The starting design was a 115-residue nanobody (VHH) modelled against a DUF2218 domain-containing protein from Pseudomonas, with all three CDRs resting on a mostly helical surface.

Target sequence: MPESRATVSTEHAVRCVTRLCRHWSHKFQVSFDESRGEIFFDPARCVLTVIEGGLQVLIEAPDEATLDQLEPVVADHLQRMVADEALQISWQR

Starting nanobody: QLQLVESGGGLVQAGGSMRLSCAASRNVRNDEVGWHRQAPGKQRELVAKILFIIITYADSVKGRFTISRDNTKNTVYLQMNSLKVEDTAVYYCAAETFDSKELYWGQGTQVTVSS

Structure prediction before any mutation:
């Protein structure tokens, strides 16, 4: 199953995860706490994990075209959660 | 401000096909965009909507209609196949914005299916 990953440096990882997961929970199935969030875009999913110095992002999708669609959406929304910090998000497949 | 302009409507025989286009004044990849329709004397009803990769269809159009999006053209399409007289309606594009949850509507395009 195709995957895309990014490691994002930020001082606001918990804020990113909780704000994004809370915001998307009215449109999607979401499960989260302060250390991890999982968003279901059935048949794809996105997992956010708080790590030292930032967060790790995983997108799993049924094909490469779906990854192409979700990568910019996830990146845009992560950036909106921390308006006072410019995030560098580089996807690796 | 978000402007939505529908095109592609017209007259078509039953069993035929037609594609509607909804051109947005900006990129809408982060917004919920959909098609609704209103037949004379009836309430406006959802036909199809897309948010990210999640697509929802009304039961009456499943298997016949396909919604798609081209983010390079800021355009959302509705491909309508196997058209029925019951599909006759004014079709409206609508978008709900992510940031402010405001709902915007196009002016509509008439689709008439003759038997």
């Amino acid at each position: 199953m195709p995957e895309s990953r990014a490691t994002v440096s930020t001082e606001h990882a918990v804020r990113c995860v909780t704000r994004l997961c809370r915001h998307w929970s009215h449109k999607f199935q979401v499960s989260f706490d302060e250390s991890r969030g999982e968003i279901f875009f059935d048949p794809a999913r996105c997992v956010l994990t708080v790590i030292e110095g930032g967060l790790q992002v995983l997108i799993e999708a049924p094909d490469e075209a779906t990854l192409d669609q979700l990568e910019p959406v996830v990146a845009d929304h992560l950036q909106r959660m921390v308006a006072d910090e410019a995030l560098q998000i580089s996807w690796q497949r | 401000q978000l402007q939505l302009v529908e095109s592609g409507g017209g007259l078509v025989q039953a069993g035929g096909s037609m594609r509607l286009s909804c051109a947005a004044s900006r990129n809408v990849r982060n917004d919920e965009v959909g098609w609704h329709r209103q037949a004379p004397g009836k309430q406006r009803e959802l036909v199809a909507k897309i948010l990210f990769i999640i697509i929802t269809y009304a039961d009456s159009v499943k298997g016949r209609f396909t919604i798609s999006r081209d983010n390079t053209k800021n355009t959302v399409y509705l491909q309508m196949n196997s058209l029925k007289v019951e599909d006759t309606a004014v079709y409206y594009c609508a978008a709900e914005t992510f940031d402010s949850k405001e709902l915007y509507w196009g002016q509509g395009t008439q689709v008439t299916v003759s038997s």

Residues are numbered sequentially along each chain, not by an antibody scheme. In CDR2, L51, F52, I53 and I54 covered a largely hydrophobic patch that included target W24, F28, F41, L70 and V73. CDR1 reached target D76 through R29 and N30, CDR3 met target R80 through F98 and D99, and binder E32 and E96 formed salt bridges with target K27. All structures and outcomes described here were computed, and none was measured. Each round modified the baseline, meaning the best design up to that point.

Round 1 made the substitution R29M in CDR1, where the arginine lay against target P72 and formed a salt bridge with D76. The variant ranked worse and could not be placed confidently on the target. Methionine is long but neutral, so the missing charge was a likely cause.

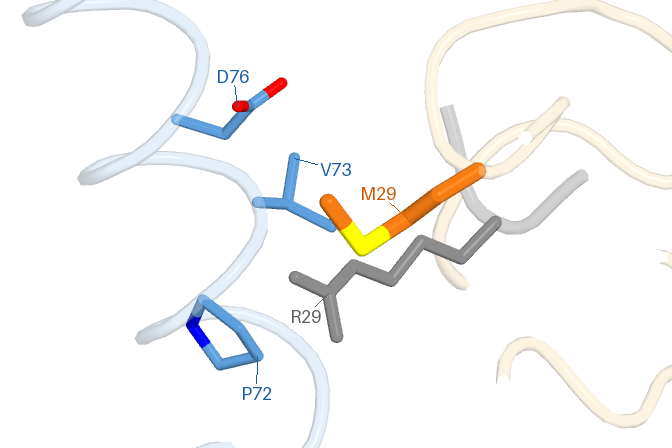
R29M beside target P72, V73 and D76, with the old side chain gray, the new one orange and target residues blue. The close-ups each come from a single predicted structure, whose polar contacts are dashed; some don't hold up in repeat predictions, and the text doesn't count them.

Round 2 tried I53L in CDR2, at a residue nestled among target F41, T66, Q69 and L70. Predicted affinity decreased sharply, and no reliable binding geometry emerged. Because leucine and isoleucine differ only in branching, this site probably selected for shape as well as hydrophobicity.

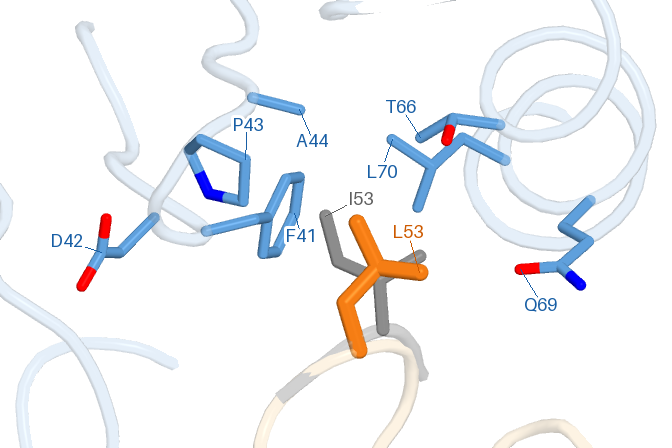
I53L with target F41, D42, P43, A44, T66, Q69 and L70.

In round 3, R29W put an indole in place of the arginine that touched target P72 and D76. It ranked far lower, with its position on the target uncertain. Tryptophan cannot form the salt bridge, and its rigid bulk may have added to the cost.

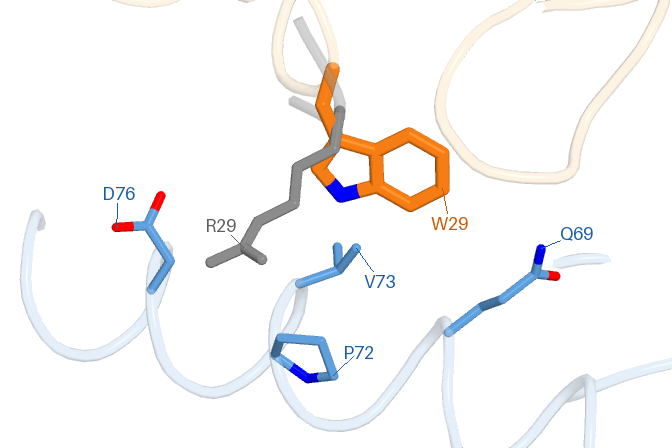
R29W near target Q69, P72, V73 and D76.

Round 4 tested I53F, bringing an aromatic ring to the contact with target F41, T66, Q69 and L70. This was computed to be unfavorable, though less so than leucine. The model gave no dependable contacts, but the result again suggested a preference for the shape of isoleucine.

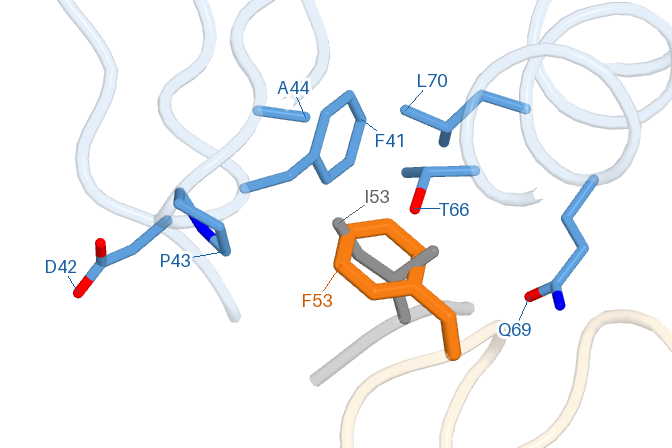
I53F among target F41, D42, P43, A44, T66, Q69 and L70.

Round 5 introduced R29S, shortening the side chain that reached target P72 and D76. The substitution was predicted to impair binding severely and left the docking unresolved. Flexible, aromatic and small polar replacements had all lost ground, pointing to the charge pair with D76 as arginine's likely contribution.

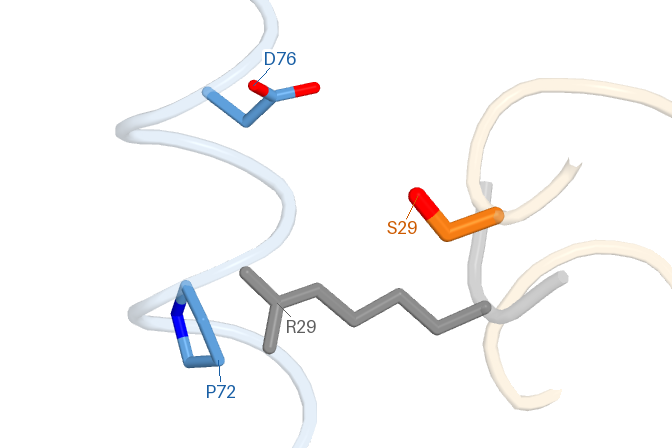
R29S with target P72 and D76.

Round 6 combined F52Y and F98N. Binder F52 sat against target W24, F28, F41, V73 and H77, while F98 leaned on target H23, H77 and R80. The ranking was essentially unchanged, and the starting design remained the baseline. Y52 kept the packing and added hydrogen bonds to W24 and H77, whereas N98 traded its packing for hydrogen bonds to H23 and H77. The substitutions could each have been neutral, or could have cancelled out.

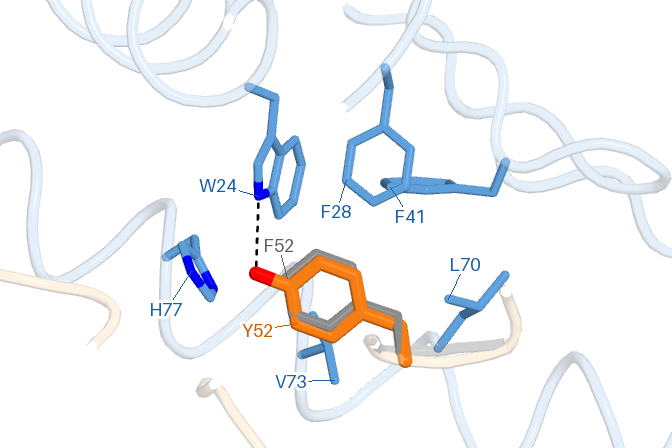
F52Y surrounded by target W24, F28, F41, L70, V73 and H77.

Round 7 took F98N alone, removing the ring that lay on target H23, H77 and R80. Predicted affinity decreased, and the complex was not modelled with confidence. A small amide apparently could not replace the aromatic packing, which implied that F52Y had compensated in round 6.

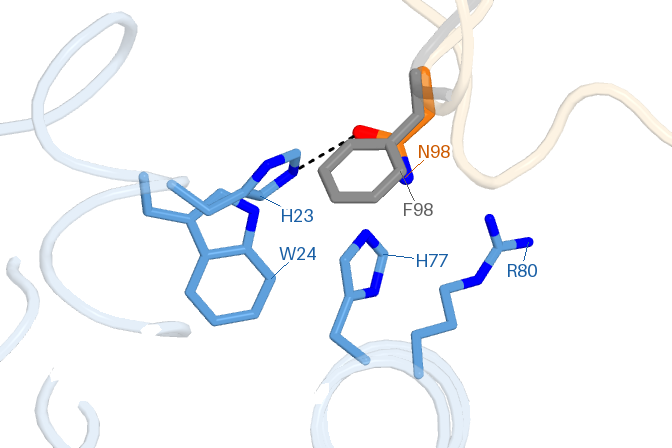
F98N beside target H23, W24, H77 and R80.

Round 8 paired I54L with D99G. Binder I54 touched target F28 and F41, and D99 packed against target R80 and formed a salt bridge with it. The pair ranked better and became the baseline. L54 retained only the F28 contact, and G99 just grazed R80, so the contacts did not explain the gain. Glycine may have let CDR3 settle more comfortably, but neither substitution was tested alone.

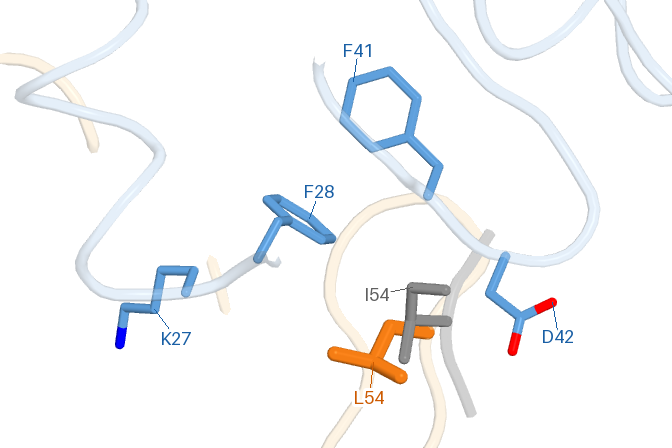
I54L with target K27, F28, F41 and D42.

Round 9 applied N30Q to a CDR1 residue that hydrogen-bonded to target D76 and rested against D76 and H77. The design ranked far worse, without a trustworthy bound arrangement. Glutamine carries the same amide one carbon farther out, which may have spoiled a close fit.

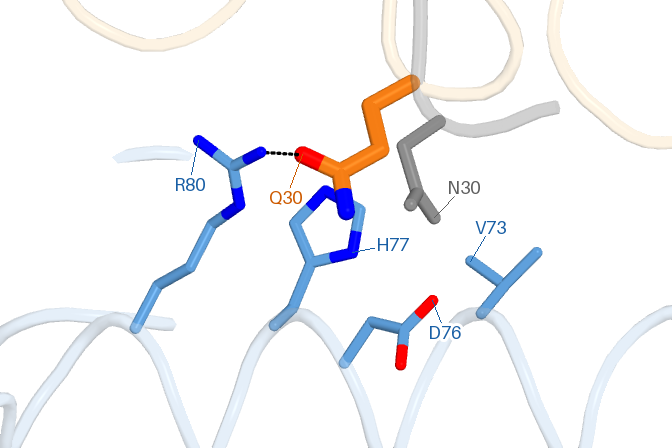
N30Q near target V73, D76, H77 and R80.

In round 10, F52P replaced the ring lying among target W24, F28, F41, V73 and H77. It was computed to be strongly unfavorable, and the nanobody had no well-defined placement. Proline presumably left the hydrophobic patch unfilled and may also have distorted the CDR2 backbone.

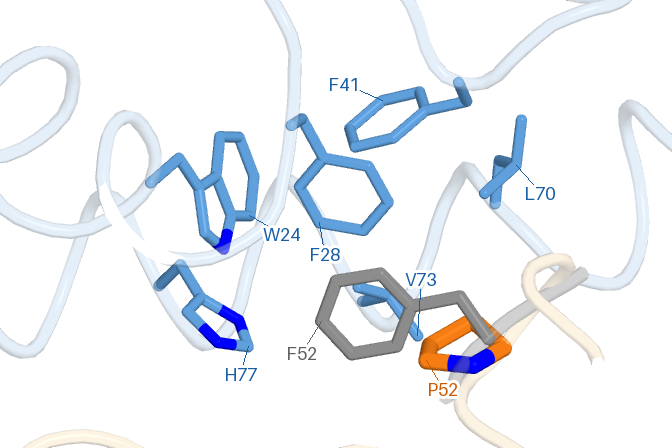
F52P laid onto the earlier design's pose, with target W24, F28, F41, L70, V73 and H77.

Round 11 tested L51F, enlarging the CDR2 side chain that touched target K27 and F28. A large decrease in predicted affinity followed. No new contacts could be assigned reliably, although a rigid ring may simply have needed more room than was available.

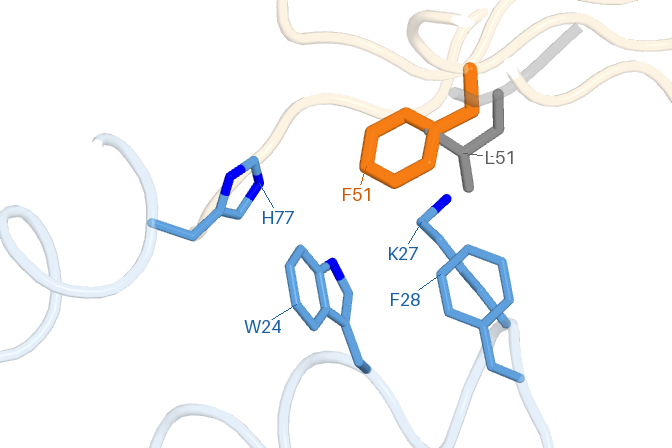
L51F beside target W24, K27, F28 and H77.

Round 12 made S100D in CDR3, where the serine had no persistent contact with the target. The variant ranked higher and was carried forward. The aspartate had no steady partner either, so direct contacts offered no explanation. Longer-range attraction to basic target residues such as R80, or a shift in loop conformation, may have contributed.

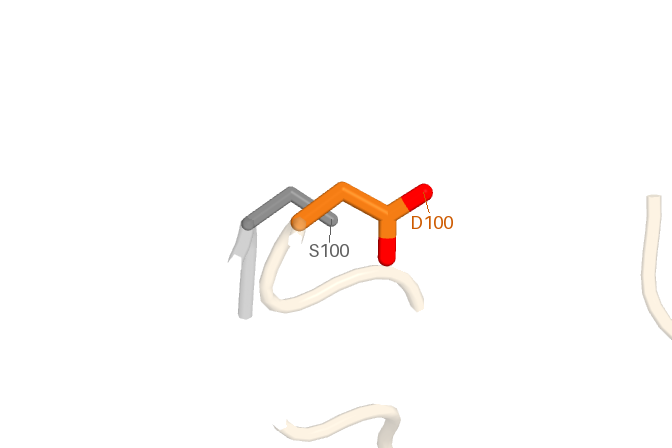
S100D, with no target residue close enough to be drawn.

Round 13 tried L54Y at the CDR2 contact with target F28. It ranked lower than the baseline. Tyrosine still lay against F28, leaving the cause unclear. Possibly a larger, more polar side chain was harder to accommodate than an aliphatic one and gained no partner in return.

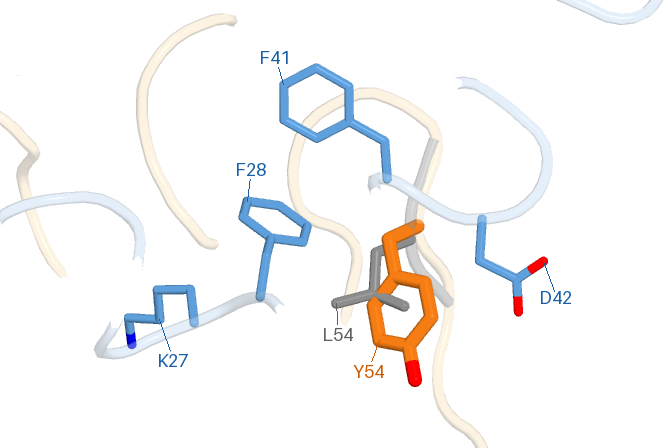
L54Y with target K27, F28, F41 and D42.

Round 14 introduced N30W, replacing the amide that hydrogen-bonded to target D76 and sat beside H77. This was predicted to impair binding greatly, and the bound orientation was uncertain. As with glutamine, the side chain was plausibly too large for the space.

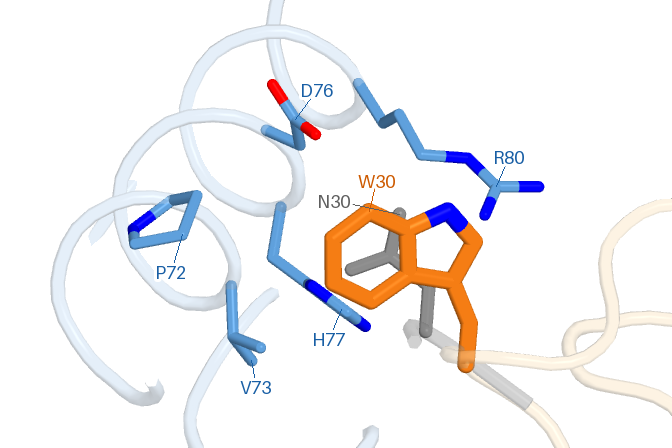
N30W near target P72, V73, D76, H77 and R80.

Round 15 made F52Y on its own, adding a hydroxyl to the ring that contacted target W24, F28, F41, V73 and H77. Predicted affinity increased, and the variant became the baseline. Y52 preserved that packing and hydrogen-bonded to W24 and H77, although the salt bridge between binder E96 and target K27 disappeared. Tyrosine probably suited the site because tryptophan and histidine offer polar nitrogens within an otherwise hydrophobic patch.

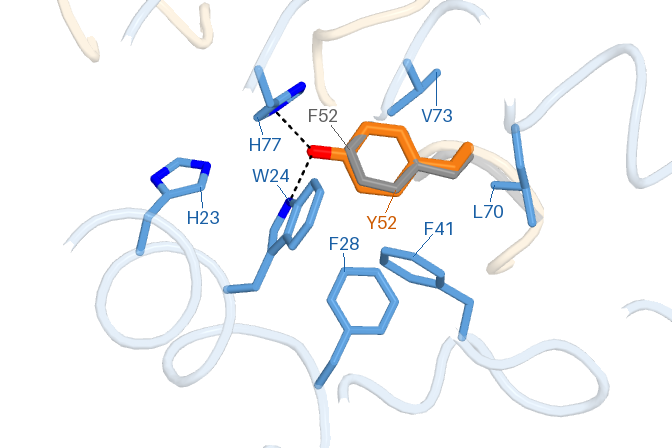
F52Y among target H23, W24, F28, F41, L70, V73 and H77.

Round 16 tested N30S, shrinking the residue that hydrogen-bonded to target D76 and lay against D76 and H77. The variant ranked far lower. Serine kept a hydrogen bond to D76 but lost the packing, suggesting that the bond alone was not enough and that asparagine's size mattered too.

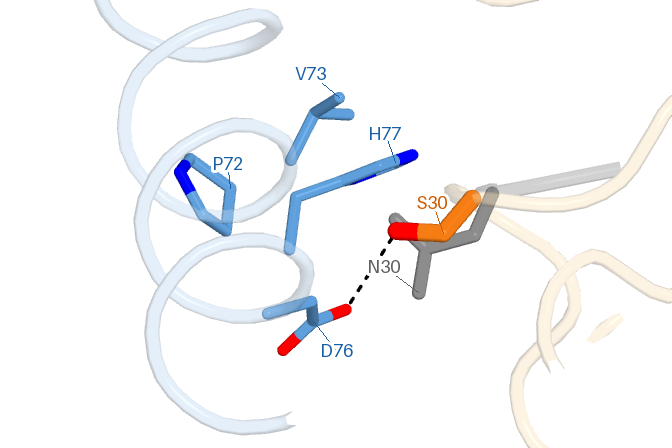
N30S with target P72, V73, D76 and H77.

The best design overall came from round 15 and carried F52Y, I54L, D99G and S100D. It ranked far better than the start and had a confidently predicted interface.

Final nanobody: QLQLVESGGGLVQAGGSMRLSCAASRNVRNDEVGWHRQAPGKQRELVAKILYILITYADSVKGRFTISRDNTKNTVYLQMNSLKVEDTAVYYCAAETFGDKELYWGQGTQVTVSS

In this model, binder F98 also reached target M81, and the backbone of G99 hydrogen-bonded to target R80. Binder K49 sat near the like-charged target K27, a possible repulsion that no round examined.

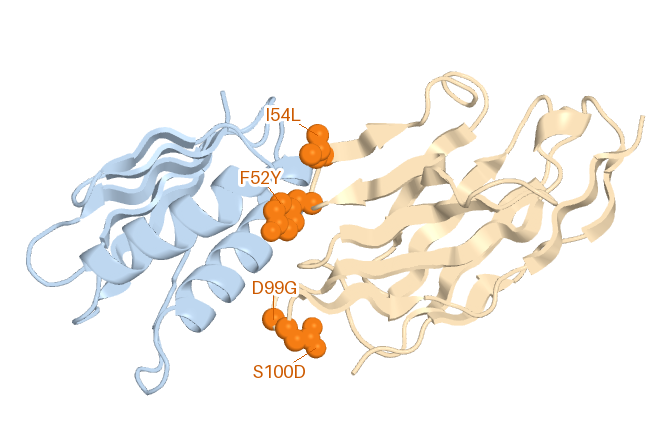
The whole final complex, with the target pale blue, the binder pale orange and side chains that differ from the start as orange spheres.

For this target, the predictions favored a closely fitted hydrophobic CDR2 flanked by specific polar contacts. Binder position 52 did best with tyrosine, which both packed and hydrogen-bonded at target W24 and H77. Its neighbors did best as aliphatic residues, with leucine at 51, isoleucine at 53 and leucine rather than tyrosine at 54. Around target D76, the models preferred a long, positive arginine at 29 and a compact asparagine at 30. In CDR3 they favored an aromatic ring at 98 against target H23, H77 and R80, and aspartate at 100, while glycine served at 99 when paired with L54. The changes to avoid, by these predictions, were removing the charge at 29, resizing 30, placing aromatics at 51, 53 or 54, altering the branching at 53, and giving up the aromatic ring at 52 or 98.